# A nanobody against an HxlR-type helix-turn-helix protein

The target is an HxlR-type helix-turn-helix protein from Alphaproteobacteria, possibly one domain of a longer chain. The site covers part of a helix and the neighbouring strands and loops.

Target sequence: MYPDSESAVLDTPSPRHPTECPVEDWLSFLGHRWNALILWHLSTGAKRFSEIMALLPGITPKVMTDRLELLVERDLVSRSSQNTFPRVTAYQLTESGIAIVSILDQIERWAKRDK

Starting nanobody: QVQLVESGGALVQPGGSLRLSCAASGFTFDIRSMRWYRQAPGKEREWVAAIILLVDVTTYEDSVKGRFTISRDDARNTVYLQMNSLKPEDTAVYYCAAILKSERPIGVKSIGNLHWGQGTQVTVSS

Structure prediction before any mutation:
């Protein structure tokens, strides 16, 4: 709730329990193995389950299924029907997923800066 | 309620340029993304471009990449679609659309549950 008079003022963080902090919650979620990699691979376009599996050597089908369900639950990924016969489900980033990938890209650029 | 008003549609010659505007009013602080779609006669409405406002990320349909550029003017609550190197197949009614932060995120190309403007006609003809 920030009317026009507060457009230049950033919110000051308040003390809070760790589980109540949205930033900490999101960092914990994105820090689990595979989540960020799945998002990055989807940034080039919608992909079928098997296509994502091929891009992530070492992931099992069960782990992939669990990760995709969590990403969908968080509204970062959505399922779509491809125009194929038979119709198959593909996964794509939502606009929130695109935003998170953009943020992760910025972190990567920052981490790679030298000197 | 958010309201969107497109303007700038015109008749132009092939190879020409045109800039469309989409002015937003009402609940503009709640807009998550602004999008452009188009509908040619006898065809379904199709996605053209989008801007995700929080991160200033733009995306484009393949046939317009390099020719169309979406941009924003936050002071006027307006987004623009700069269309260069126009072709007869770009002829369509162009629609501005928005999704709000209070609404569930959808795929950037999706058509469902969007707030739509009235459309502006673009005609590319000799």
């Amino acid at each position: 709730m920030y009317p026009d008079s507060e457009s230049a003022v950033l919110d000051t963080p308040s003390p809070r329990h760790p589980t109540e902090c949205p930033v900490e919650d999101w960092l914990s979620f994105l820090g689990h193995r595979w989540n960020a990699l799945i998002l990055w691979h989807l940034s080039t376009g919608a992909k079928r389950f098997s296509e994502i599996m091929a891009l992530l050597p070492g992931i099992t089908p069960k782990v992939m299924t669990d990760r995709l369900e969590l990403l969908v639950e968080r509204d970062l990924v959505s399922r779509s029907s491809q125009n194929t016969f038979p119709r198959v489900t593909a996964y794509q980033l939502t606009e929130s997923g695109i935003a998170i990938v953009s943020i992760l890209d910025q972190i990567e650029r920052w981490a790679k800066r030298d000197k | 309620q958010v309201q969107l008003v497109e303007s700038g549609g015109a008749l132009v010659q092939p190879g020409g340029s045109l800039r469309l505007s989409c002015a937003a009013s009402g609940f503009t602080f709640d807009i998550r993304s602004m999008r452009w779609y188009r509908q040619a006669p006898g065809k379904e409405r199709e996605w053209v471009a989008a801007i995700i406002l929080l991160v200033d990320v733009t995306t484009y349909e393949d046939s317009v990449k390099g020719r169309f550029t979406i941009s924003r003017d936050d002071a006027r609550n307006t987004v623009y679609l700069q269309m260069n190197s126009l072709k007869p197949e770009d002829t369509a009614v162009y629609y501005c659309a928005a999704i709000l932060k209070s609404e569930r995120p959808i795929g950037v190309k999706s058509i469902g549950n969007l707030h739509w403007g009235q459309g502006t006609q673009v005609t590319v003809s000799s």

None of these binders has been made or tested, and all structures and outcomes are computed predictions. Residues are numbered sequentially along each chain, without an antibody numbering scheme.

The nanobody's binding loops, CDR1, CDR2 and CDR3, face the region around the target's Glu95. Every mutation is in the nanobody, and each trial is built on and compared with the best design so far, called the reference.

## CDR3 beside the target's loops and strands

Trial 1 changes arginine 104 to asparagine in CDR3. Is this variant going to bind the target worse?

Result: Yes, it is predicted to bind worse. Arg104 rests against the target's Asp75 and forms a salt bridge with it. Asparagine is shorter and uncharged, so it probably cannot replace that pairing, and the variant has no reliable modelled position on the target. Arg104 stays.

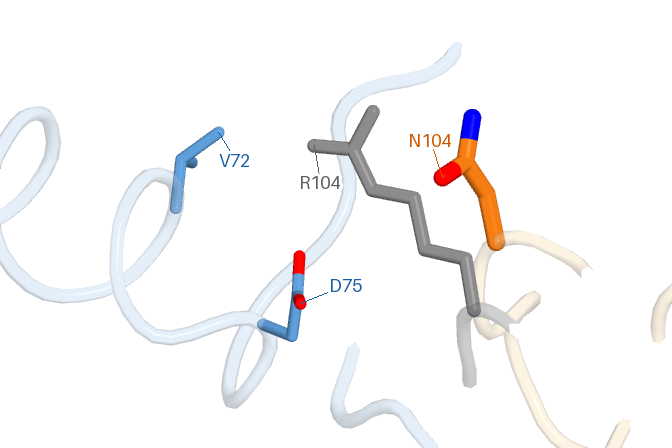
Arginine 104 to asparagine near the target's Val72 and Asp75, with the old side chain gray, the new one orange and target residues blue. These views use one predicted model apiece and draw its polar contacts as dashes; the text follows the consensus of the predictions, so the two can differ.

In trial 2, does glycine 107 to proline favour binding or disfavour it?

Result: It favours predicted binding. Gly107 only grazes the target's Ser78, Gln92, Leu93 and Thr94, whereas Pro107 settles against Ser78 and Gln92 on the strands. The ring offers more surface and restricts the backbone, which may steady CDR3. This variant becomes the reference.

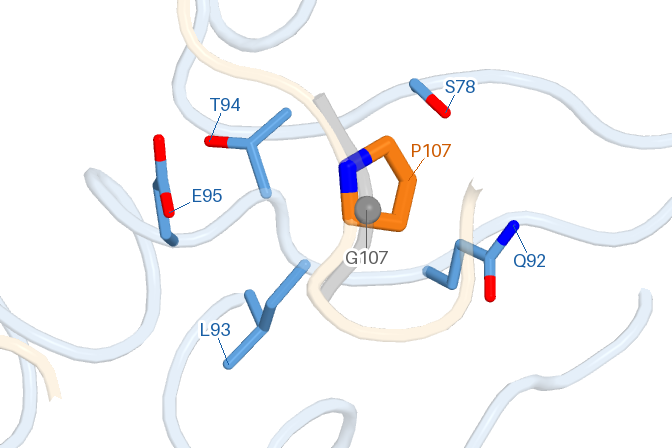
Glycine 107 to proline, with the target's Ser78 and Gln92 through Glu95.

Trial 3 combines isoleucine 31 to leucine in CDR1 with isoleucine 106 to proline in CDR3. Is the pair neutral for binding?

Result: No, it is predicted to be highly detrimental, and no convincing complex emerges. In the reference, Ile31 has no steady target contact, while the backbone of Ile106 hydrogen-bonds to that of the target's Glu95. Proline lacks a backbone amide hydrogen and could disrupt this arrangement, though neither mutation is tried alone. Both are dropped.

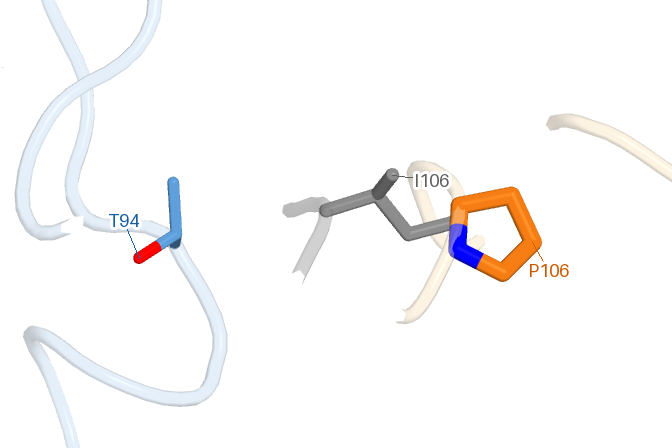
Isoleucine 106 to proline beside the target's Thr94.

Trial 4 changes isoleucine 106 to leucine and lysine 109 to asparagine, both in CDR3. Does this damage binding?

Result: It doesn't; predicted binding improves. Leu106 keeps the backbone bond to the target's Glu95. Where Lys109 has no steady partner, Asn109 hydrogen-bonds to the target's Gln92, a natural match for a polar amide. That bond may help, but the gain belongs to the pair, and both mutations join the reference.

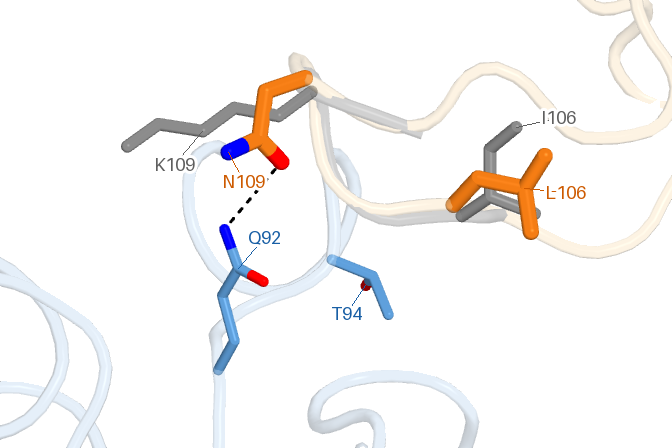
Isoleucine 106 to leucine and lysine 109 to asparagine, with the target's Gln92 and Thr94.

In trial 5, what happens to binding with leucine 106 to valine and proline 107 to glycine?

Result: It is expected to go down. Val106 keeps and adds to the backbone bonding with the target's Glu95, but Gly107 merely brushes the strands, and the nanobody's Val108 loses its contact with the target's Ile98. Losing the proline ring is a plausible cause, in line with trial 2, although valine may contribute. The reference stands.

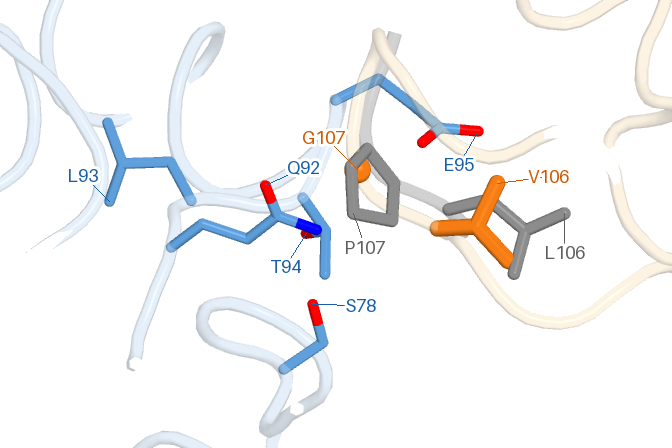
Leucine 106 to valine and proline 107 to glycine, with the target's Ser78 and Gln92 through Glu95.

## Around the target's Glu95

Trial 6 changes arginine 35 to asparagine in CDR1. Will the variant bind worse?

Result: Yes, far worse, according to the prediction. Arg35 forms a salt bridge with the target's Glu95, and the variant cannot be placed with confidence. Asparagine presumably lacks both the reach and the positive charge that suit this carboxylate. Arg35 is kept.

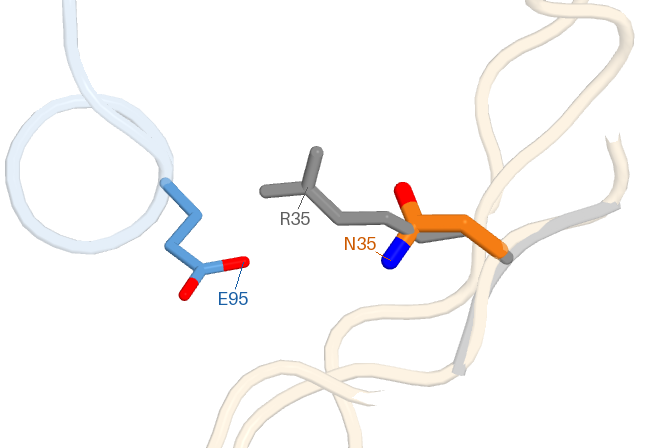
Arginine 35 to asparagine, laid onto the reference pose beside the target's Glu95.

In trial 7, does isoleucine 52 to asparagine in CDR2 help binding or hinder it?

Result: It greatly hinders predicted binding. Ile52 lies against the target's Glu95 and Ile98, while the variant finds no dependable pose. A polar amide is probably a poor cover for the hydrocarbon surface of those side chains. Ile52 remains.

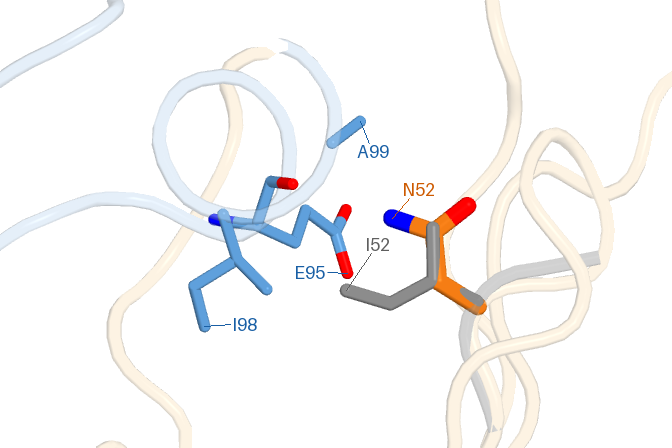
Isoleucine 52 to asparagine, overlaid on the reference pose with the target's Glu95, Ile98 and Ala99.

Trial 8 changes isoleucine 52 to lysine. Is that neutral as far as binding goes?

Result: No, the computed effect is severely detrimental. A positive charge might seem a good partner for the target's Glu95, yet the variant has no credible bound arrangement. As with asparagine, the likely problem is a polar group in a place suited to nonpolar packing. The mutation is discarded.

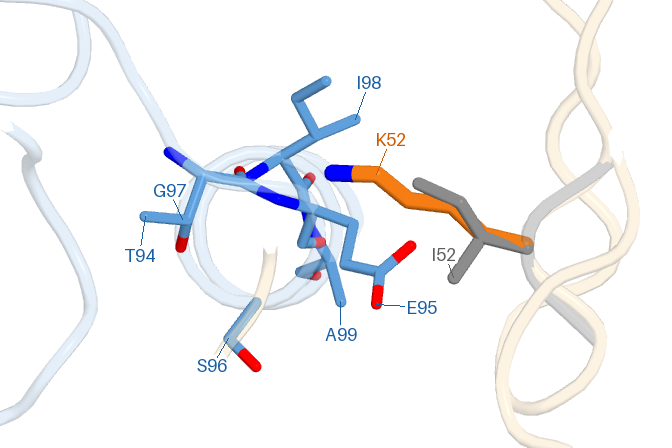
Isoleucine 52 to lysine, superposed on the reference pose with the target's Thr94 through Ala99.

In trial 9, does leucine 106 to asparagine harm binding?

Result: It doesn't; predicted binding holds about steady. Asn106 preserves the backbone bond with the target's Glu95, which may explain why such a different side chain is tolerated. Nearby, the nanobody's Pro107 gains contact with the target's Thr94, while its Val108 loses contact with the target's Ile98. The reference keeps Leu106.

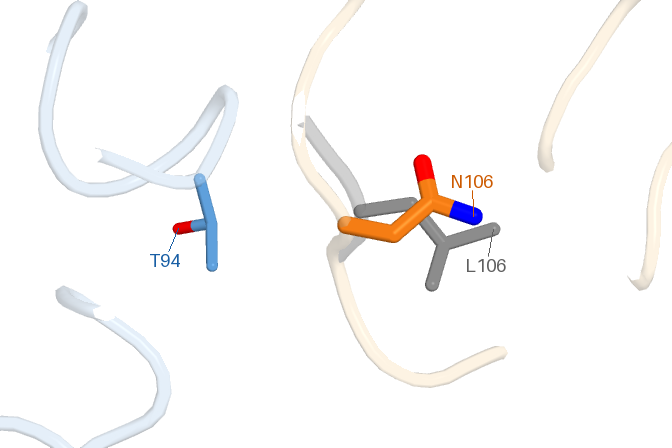
Leucine 106 to asparagine next to the target's Thr94.

## The helix face and its surroundings

Trial 10 pairs isoleucine 52 to leucine with valine 57 to alanine in CDR2. What happens to binding?

Result: It is predicted to fall sharply. Leu52 still meets the target's Glu95 and Ile98 and also reaches Ala99. Val57 lightly touches the target's Ile98 and Ser102, whereas Ala57 skims only Ser102. These small shifts do not explain so large a loss, and neither mutation can be singled out. Both are left behind.

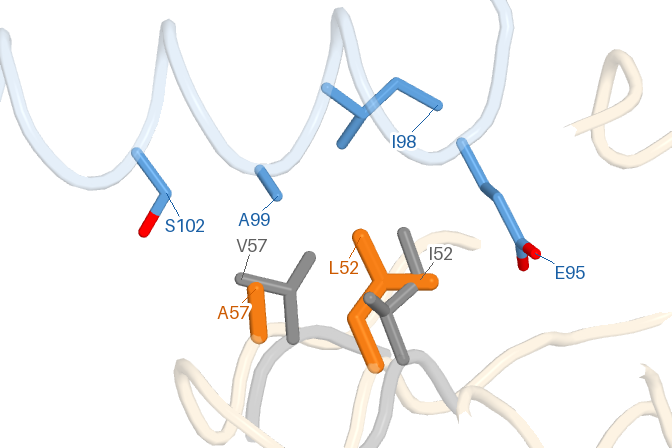
Isoleucine 52 to leucine and valine 57 to alanine, with the target's Glu95, Ile98, Ala99 and Ser102.

Trial 11 changes valine 55 to tyrosine, also in CDR2. Is binding going to be worse?

Result: Yes, modelled binding is much worse. Val55 sits against Ala99, Ser102 and Ile103 on the target's helix. A large aromatic ring may not fit where compact valine does, and the variant yields no trustworthy complex. Val55 stays.

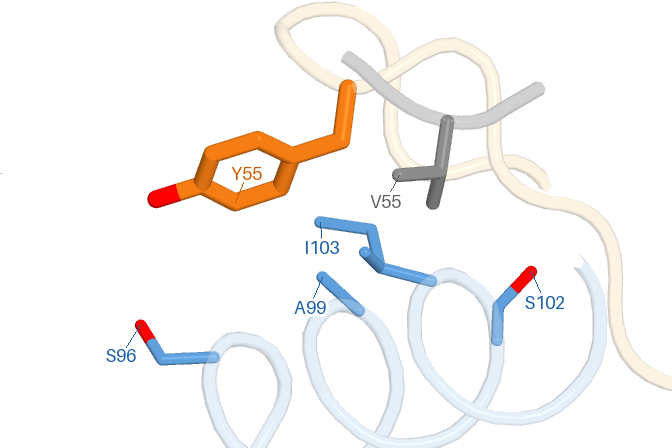
Valine 55 to tyrosine, with the target's Ser96, Ala99, Ser102 and Ile103.

In trial 12, do isoleucine 52 to asparagine and proline 107 to tyrosine together favour binding or disfavour it?

Result: They strongly disfavour predicted binding. The pair replaces residues that rest on the target's helix and strands, leaving the pose uncertain. Asn52 alone causes a large loss in trial 7, so this says little about Tyr107 beyond its failure to rescue the design. Neither is kept.

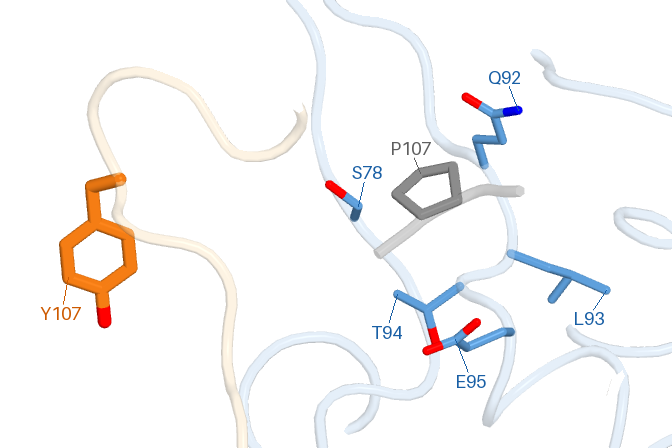
Proline 107 to tyrosine, laid onto the reference pose with the target's Ser78 and Gln92 through Glu95.

Trial 13 changes leucine 106 to tyrosine. Is this a neutral mutation?

Result: No, it is expected to be detrimental. The backbone bond to the target's Glu95 survives, and the nanobody's Pro107 gains contact with the target's Thr94, so the contacts do not account for the decline. The ring's bulk may be awkward in this loop. Leu106 remains.

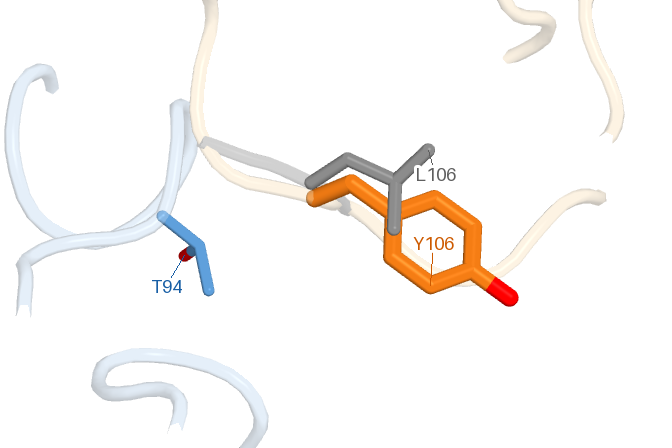
Leucine 106 to tyrosine near the target's Thr94.

In trial 14, does leucine 53 to phenylalanine in CDR2 damage binding?

Result: It doesn't; computed binding is about the same. Neither side chain makes steady contact with the target, which probably explains why the swap matters little despite sitting next to the nanobody's Ile52. The reference is unchanged.

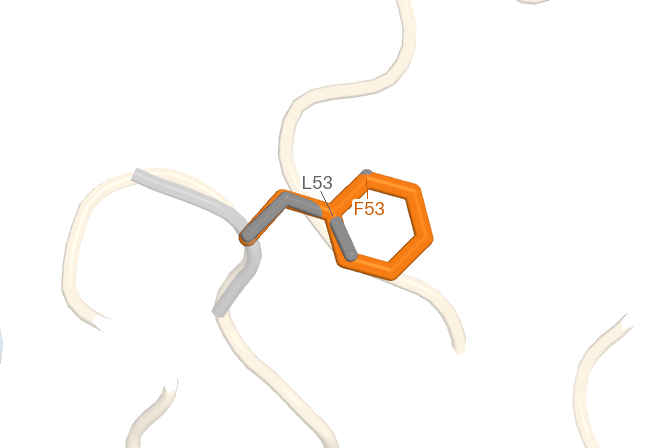
Leucine 53 to phenylalanine, with no target residue close enough to draw.

Trial 15 changes isoleucine 99 to arginine in CDR3. What happens to binding in this variant?

Result: It is predicted to go up. Ile99 hardly reaches the target's Glu95, whereas Arg99 lies against it, and the nanobody's Leu106 gains further backbone hydrogen bonding to the same glutamate. Arginine's length and positive charge plausibly suit this acidic neighbour, although Arg99 forms no modelled salt bridge. The mutation joins the reference.

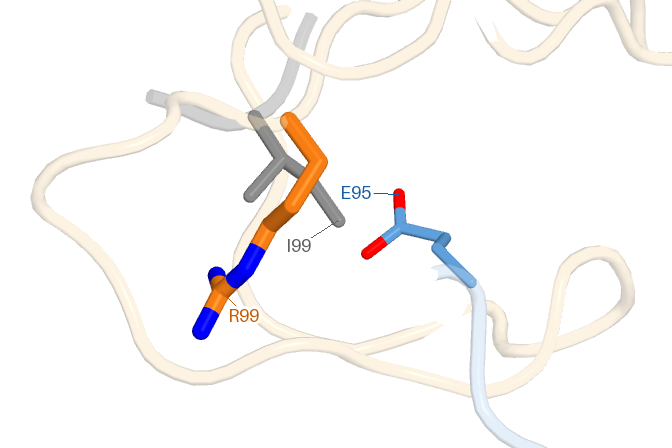
Isoleucine 99 to arginine beside the target's Glu95.

## The whole interface

The best design overall comes from trial 15 and carries isoleucine 99 to arginine, isoleucine 106 to leucine, glycine 107 to proline and lysine 109 to asparagine. Its predicted binding is far better than that of the starting nanobody, with moderate confidence in the modelled interface.

Final nanobody: QVQLVESGGALVQPGGSLRLSCAASGFTFDIRSMRWYRQAPGKEREWVAAIILLVDVTTYEDSVKGRFTISRDDARNTVYLQMNSLKPEDTAVYYCAARLKSERPLPVNSIGNLHWGQGTQVTVSS

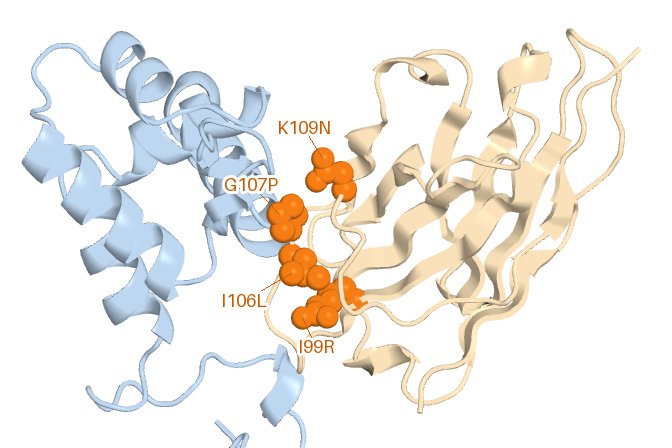
The final complex, with the target pale blue, the nanobody pale orange and side chains that differ from the start as orange spheres.

The predictions favour a binder that surrounds the target's Glu95 with positive charge and hydrogen bonds. In the final nanobody, Arg32 and Arg35 form salt bridges to it, Ser33 and the Leu106 backbone hydrogen-bond to it, and Arg99 rests against it. A long, positive side chain also suits binder position 104, opposite the target's Asp75.

Along the target's helix, the predictions favour the binder's branched, nonpolar Ile52 and Val55, with Val57 alongside. At the strands, they favour proline at binder position 107 and, at least in combination with Leu106, asparagine at 109.

The mutations to avoid are asparagine in place of the binder's Arg35 or Arg104, polar or charged residues at 52, and bulky tyrosine at 55 or 106. Proline at 106, leucine at 52 and alanine at 57 also deserve caution, though each appears only alongside another mutation.